The target is an RNase A-like domain-containing protein from Enterobacterales.

Target sequence: MARHIGQTDEQMIARLGVPKAPARASTFYNIRHAELLISDALSVKGHQIESALKYMQPGSRLRLDHRFNISTGRYIDKGTTSFKKSFGLRVIIEAKKLGDKTYYIVTAYPVP

Starting nanobody, numbered sequentially along the chain: EVQLVESGGGLVQAGGSLRLSCVASGITLGLSLNAWYRQPPGNERDWVATIARGRTAYADSVKGRFTVSRDNAKNTLYLQMNSLEPEDTATYYCWDQKNNIWGQGTLVTVSS

Predicted complex (target, then binder):
Amino acid sequence: MARHIGQTDEQMIARLGVPKAPARASTFYNIRHAELLISDALSVKGHQIESALKYMQPGSRLRLDHRFNISTGRYIDKGTTSFKKSFGLRVIIEAKKLGDKTYYIVTAYPVP
Amino acid sequence: EVQLVESGGGLVQAGGSLRLSCVASGITLGLSLNAWYRQPPGNERDWVATIARGRTAYADSVKGRFTVSRDNAKNTLYLQMNSLEPEDTATYYCWDQKNNIWGQGTLVTVSS
């Protein structure tokens, strides 16, 4: 998550300039905004998460994609020069205990 | 009819303060995220502050100077702006995530 919070243009360009760089770099505006966005997304998806966790093995992961109608952050695609505002959020959660409905957040980052 | 109406903008000297209000009708604020954005002359709309339940987040440029709050009884979102600087000059918009609506905006001009 640190790579996705409050990154400058220079930091994101640097992430794209290394061998095996990702196709996109993205950042939330700051940690408090990221926490609000993640909390809202997890609340909205509560039933989906609960249902999935019922049968997930401990350590298995679930990808959650959520759309907002406000910007979630900024991103730049590899090979381009323009930063754009993101309106999506991706959260990866990991099941803690079978049937317990508990999990932790592995990572979260803005997506287009 | 569903709408958000901002007020409280105007001309103020640098170092001064203003309080913006955003009154909602036809919807209830606070069921999801609410936010303030601003559009400086000739620029895109930028994030200023977000509130969800009692948690807040601020753009780095306004942190410590601006405070977002909500009065549930009055169905009103506020933005208290202190220590205003000329770069705070913009049209300020409130926004509601649940209904995906913006207000009409209120102009704030900060003079040197």

All structures and binding effects described here come from computation rather than experiment.

Problem: What happens when the nanobody takes T56F and A57E in CDR2, along with Q97T in CDR3?

Solution: The mutant scores far below the starting design and has no reliable docking position. Originally, T56 grazes target R32 and L36, A57 rests against R32 and H33, and Q97 lies on F68. A charged glutamate may fit poorly in alanine's place, but any of the mutations could be responsible.

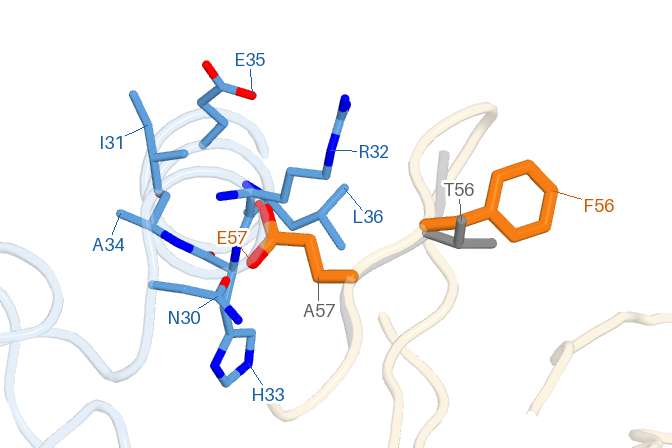
A57E and T56F are overlaid on the earlier pose near target R32, H33 and L36, with old side chains gray, new ones orange and target residues blue. Only one of the repeated predictions is pictured each time, with dashes for its possible hydrogen bonds; the description keeps to bonds found in a majority of the models.

Problem: How do A57R and Y58D in CDR2 fare with N100P in CDR3?

Solution: They are predicted to be strongly deleterious, leaving the binding position uncertain. In the working design, Y58 makes a backbone hydrogen bond to target N30, and N100 leans on N69. Arginine at 57 could repel target R32, and proline could distort CDR3, though neither is tested alone.

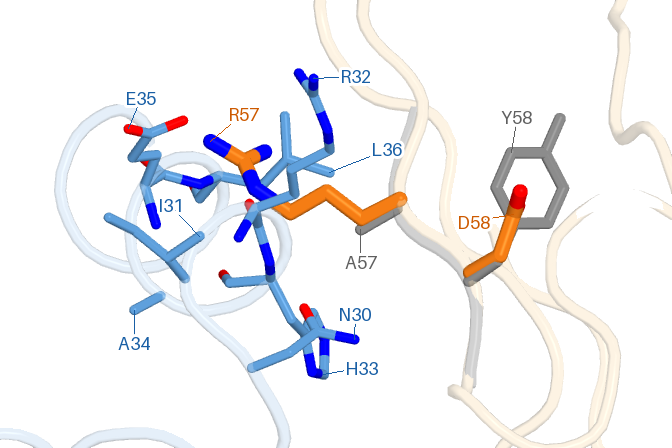
A57R and Y58D are overlaid on the earlier pose beside target N30, R32 and H33.

Problem: What does L33N do in CDR1?

Solution: It is predicted to weaken binding greatly, and no dependable complex emerges. L33 sits against target D40 and F68, between a helix and a loop. Shorter, polar asparagine is probably a poor partner for the F68 ring.

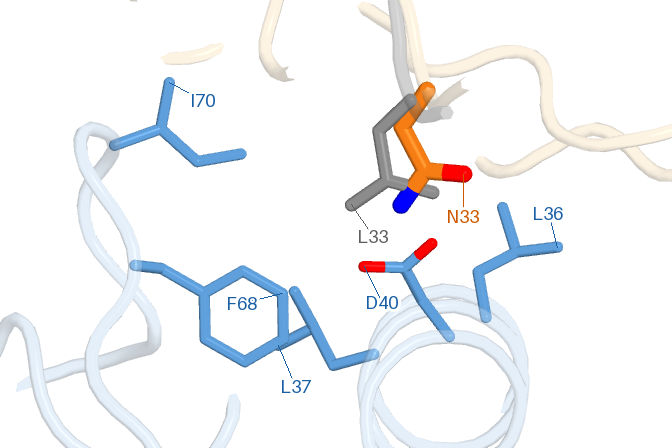
L33N is overlaid on the earlier pose near target L36, D40 and F68.

Problem: What is the effect of R55V in CDR2?

Solution: This mutant scores far below the working design, with no settled orientation on the target. R55 lies against target L36. Valine is hydrophobic, but it may lack the reach of arginine's long chain, and it offers no polar tip.

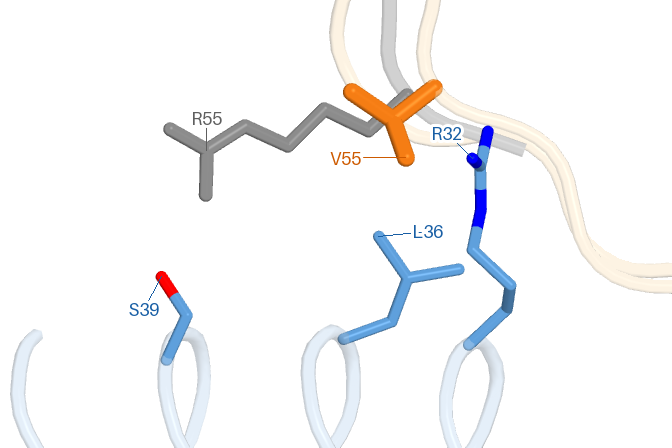
R55V is shown with target R32, L36 and S39.

Problem: How does the CDR1 mutation L33F compare?

Solution: It is predicted to bind far worse, and its placement is unreliable. Phenylalanine keeps the hydrophobic character that leucine brings to target F68, so size or shape may also matter in this setting.

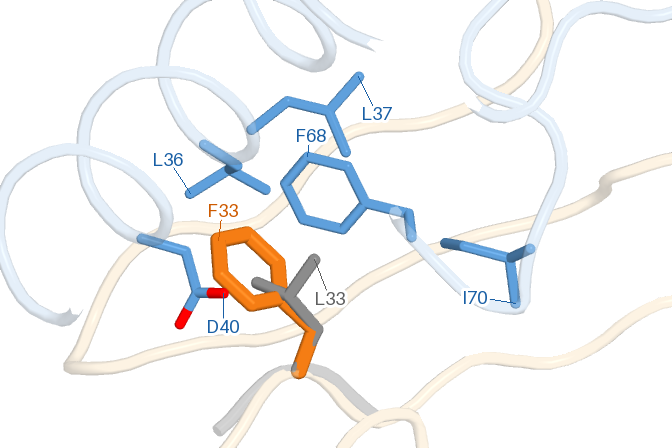
L33F is overlaid on the earlier pose near target D40, F68 and I70.

Problem: What comes of Q97A in CDR3?

Solution: It is predicted to be beneficial and joins the working design. Glutamine rests on target F68, whereas alanine only brushes D40. Elsewhere, binder R55 gains a salt bridge to E35 and T56 a backbone hydrogen bond to R32, while polar links to K85 and H33 are lost. The smaller side chain may let the nanobody settle differently against the helix.

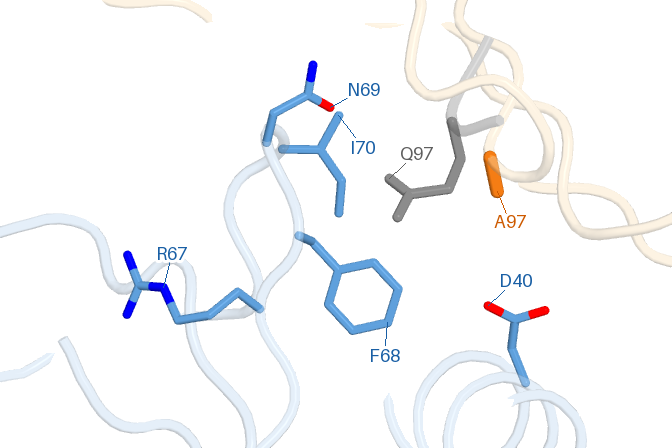
Q97A is shown with target D40, F68, N69 and I70.

Problem: What if L33Q in CDR1 accompanies T50F and Y58T in CDR2?

Solution: The mutant is predicted to bind much worse and cannot be placed with confidence. In the working design, L33 meets target L36, L37 and D40, T50 touches L36, and Y58 bonds to N30 through its backbone. Added polarity at 33 and added bulk at 50 are both plausible causes.

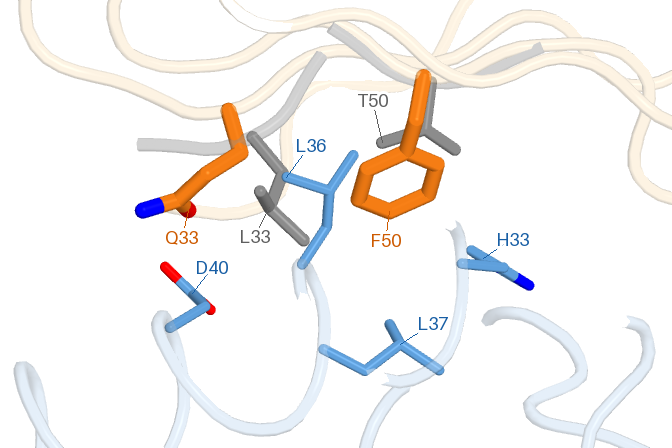
L33Q and T50F are overlaid on the earlier pose near target H33, L36, L37 and D40.

Problem: How does A52K in CDR2 affect the design?

Solution: It scores below the working design. Alanine only skims target L36, while lysine forms a salt bridge with D40, and the polar links to K85 and H33 return. These contacts look favorable and do not explain the drop.

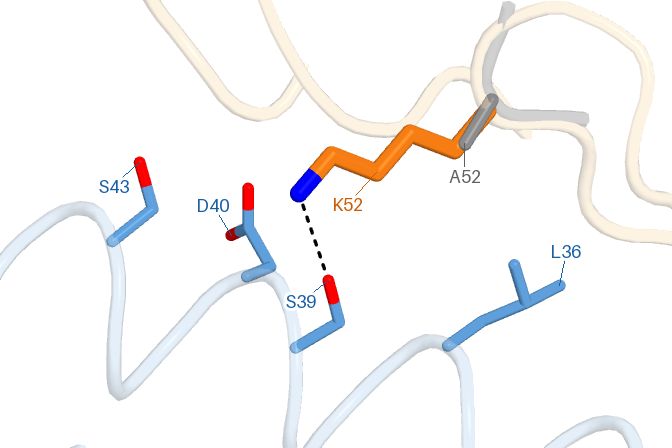
A52K is shown with target L36, S39 and D40.

Problem: What does N99K do in CDR3?

Solution: It is predicted to be roughly neutral and is not kept. Neither side chain engages the target consistently. Binder R55's salt bridge to E35 and T56's hydrogen bond to R32 disappear, suggesting that neither is essential.

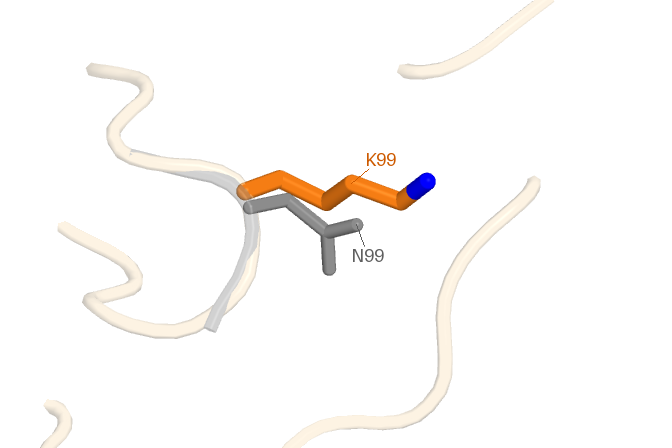
N99K is shown with no target residue close enough to draw.

Problem: What happens with N34L in CDR1 plus W95F and K98Y in CDR3?

Solution: The combination is predicted to strengthen binding greatly and becomes the working design. Position 34 has no lasting target contact before or after. W95 lies against target F68 and I70 and hydrogen-bonds to N69, while F95 rests on N69 and I70. K98 has no regular partner, but Y98 lies against target D40 and hydrogen-bonds to it.

Meanwhile, binder S32 and L33 let go of D40, L33 settles onto F68 and I70, and framework Y37 gains a hydrogen bond to S71. A closer fit around the target loop may contribute, but the credit belongs to the set.

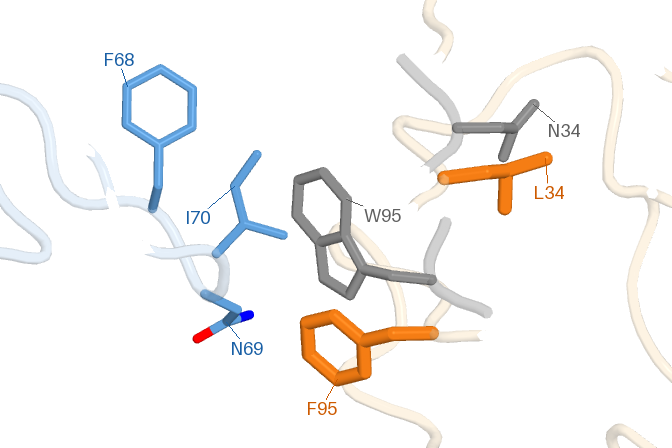
W95F and N34L are shown with target F68, N69 and I70.

Problem: How do R53Q, A57I and Y58S fare together in CDR2?

Solution: They are predicted to be highly deleterious, and the docking becomes uncertain. R53 forms a salt bridge with target D40, which neutral glutamine cannot reproduce. A57's fit against R32 and H33 and Y58's backbone bond to N30 may also be disturbed.

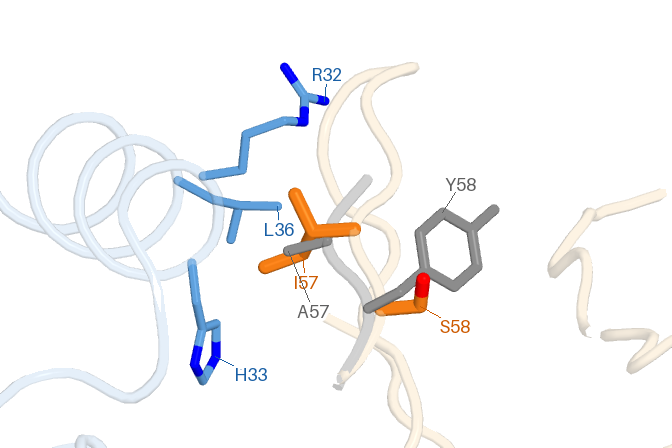
A57I and Y58S are shown with target R32, H33 and L36.

Problem: What does A52K in CDR2 do when paired with L31K in CDR1?

Solution: This mutant scores above the working design, and both mutations are kept. Position 52 trades contact with target L36 for a salt bridge to D40, and binder R55 stops resting on S39. Position 31 stays off the interface.

A52K forms the same bridge when it scores worse alone, so the bridge is not a sufficient explanation. L31K or the intervening mutations may make the difference.

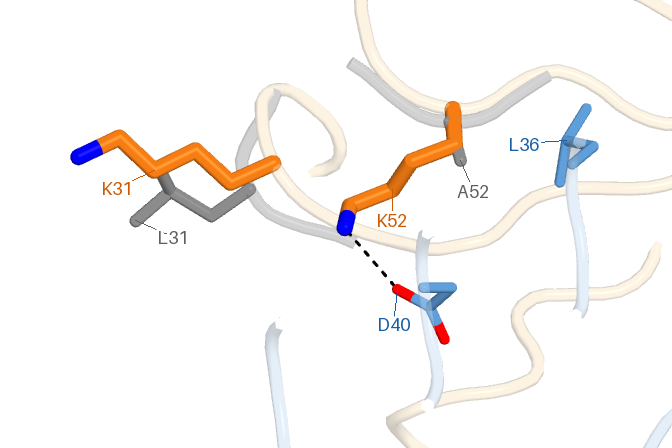
A52K and L31K are shown with target L36 and D40.

Problem: What if L34N, F95W and A97Q restore the starting residues in CDR1 and CDR3?

Solution: The mutant is predicted to bind far worse. Position 34 remains out of contact, and W95 touches target N69 and I70 just as F95 does. Q97 returns to F68 in place of A97's backbone hydrogen bond to N69.

Binder L33 leaves I70 and, along with S32, meets D40 again, while Y98 loses its hydrogen bond there. Bulkier residues at 95 and 97 may push the interface back toward its starting arrangement, though L34N could contribute too.

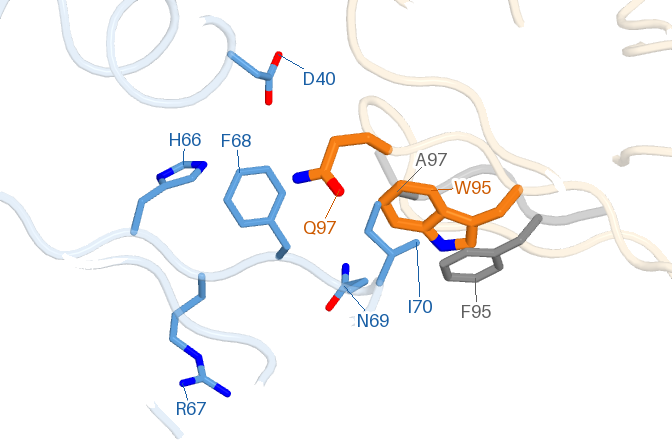
A97Q and F95W are shown with target D40, F68, N69 and I70.

Problem: What is the effect of G30S in CDR1?

Solution: It scores about level with the working design, so glycine stays. Neither residue holds a contact with the target, which probably explains the indifference.

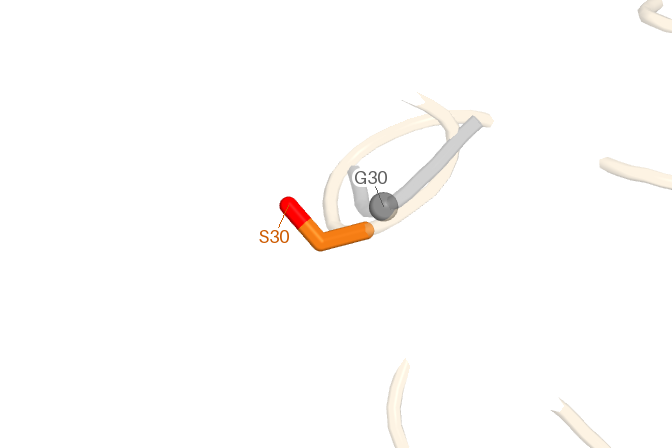
G30S is shown with no target residue within drawing range.

Problem: What comes of T50M, R55Y and A57N in CDR2?

Solution: They are predicted to weaken binding sharply, leaving no trustworthy arrangement. All sit along the target helix. T50 touches H33 and L36 and hydrogen-bonds to H33, R55 lies on L36 and hydrogen-bonds to S39, and A57 meets R32 and H33. Methionine lacks threonine's hydroxyl, and the new shapes may crowd this surface.

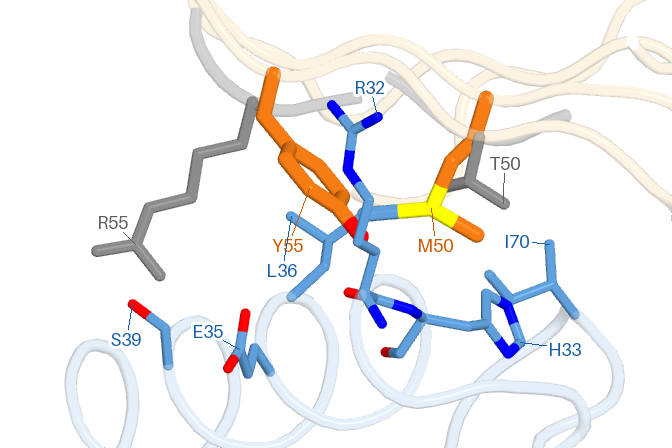
T50M and R55Y are shown with target H33, L36 and S39.

Problem: How does CDR2 respond to T50S and R55G?

Solution: The mutant scores far below the working design, and its position is again unresolved. Serine keeps a hydroxyl that could reach target H33 but loses a methyl group, while glycine removes the side chain serving L36 and S39. Losing cover over L36 is a plausible cause, and would also fit R55V.

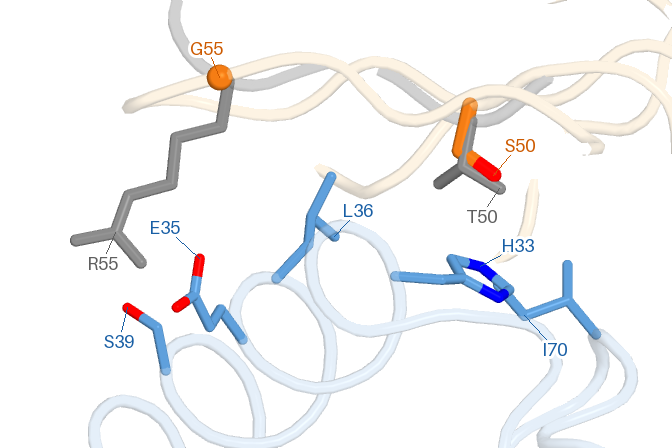
T50S and R55G are overlaid on the earlier pose near target H33, L36 and S39.

Problem: What does F95I do in CDR3?

Solution: It is predicted to bind better and enters the working design. Phenylalanine touches target N69 and I70. Isoleucine keeps only the I70 contact, but binder A97 now reaches I70 as well. A compact hydrophobic residue seems to let CDR3 close around this side chain.

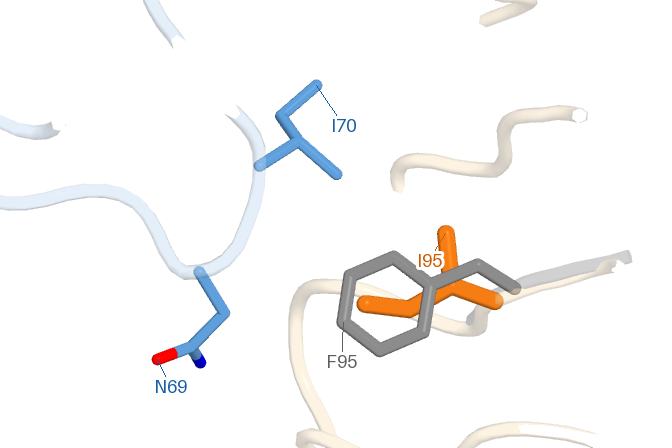
F95I is shown with target N69 and I70.

Problem: What happens with L33F in CDR1, A57I in CDR2 and Y98V in CDR3?

Solution: The set is predicted to be deleterious. F33 keeps leucine's contacts with target F68 and I70, I57 keeps alanine's with R32 and H33, and each adds L36, so both can be accommodated here. V98, however, gives up tyrosine's hold on D40 and only grazes N69.

Binder T50 gains contact with I70, but I95 and A97 lose theirs, and R55 leaves L36. Either the lost D40 bond or this reshuffling could account for the decline.

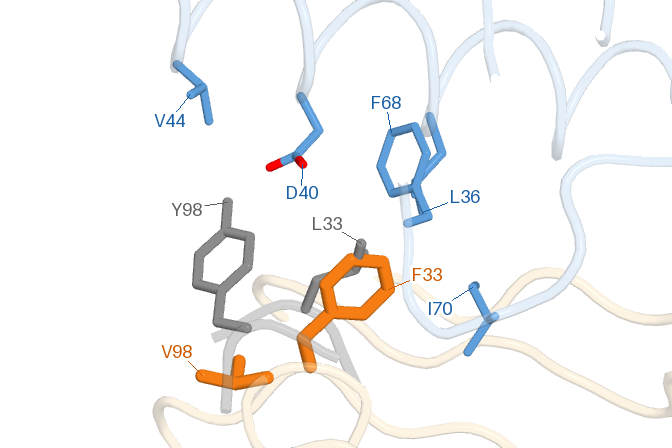
L33F and Y98V are shown with target L36, D40, F68 and I70.

The best design overall carries L31K, N34L, A52K, W95I, Q97A and K98Y. It scores far above the start, and its interface is predicted with confidence.

Final sequence: EVQLVESGGGLVQAGGSLRLSCVASGITLGKSLLAWYRQPPGNERDWVATIKRGRTAYADSVKGRFTVSRDNAKNTLYLQMNSLEPEDTATYYCIDAYNNIWGQGTLVTVSS

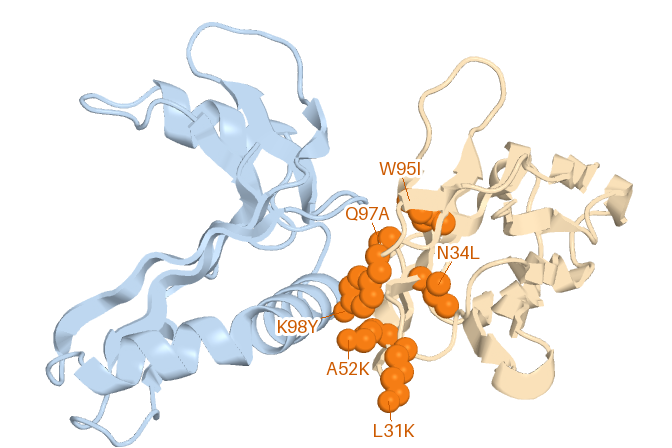
The final complex shows the target in pale blue, the nanobody in pale orange and the side chains that differ from the start as orange spheres.

At the target's F68–S71 loop, the predictions favor compact hydrophobic side chains: binder L33 against F68 and I70, and I95 and A97 against I70. Target D40 suits a hydrogen-bonding tyrosine at 98 and a lysine at 52, although that lysine appears only in an improvement shared with L31K.

Along the target helix, the favored design keeps T50's hydroxyl for H33, R55's long chain for L36 and S39, and small A57 against R32 and H33. The backbone of Y58 bonds to N30. The framework also contributes, though it is never mutated: Y37 meets I70 and S71, W47 meets Y29 and H33, and E44 and R45 engage K85.

The predictions argue against polar residues or phenylalanine at 33, shortening R55, and restoring bulk at 95 and 97 together. Every mutant altering 50, 57 or 58 also scores worse, though always with other mutations present.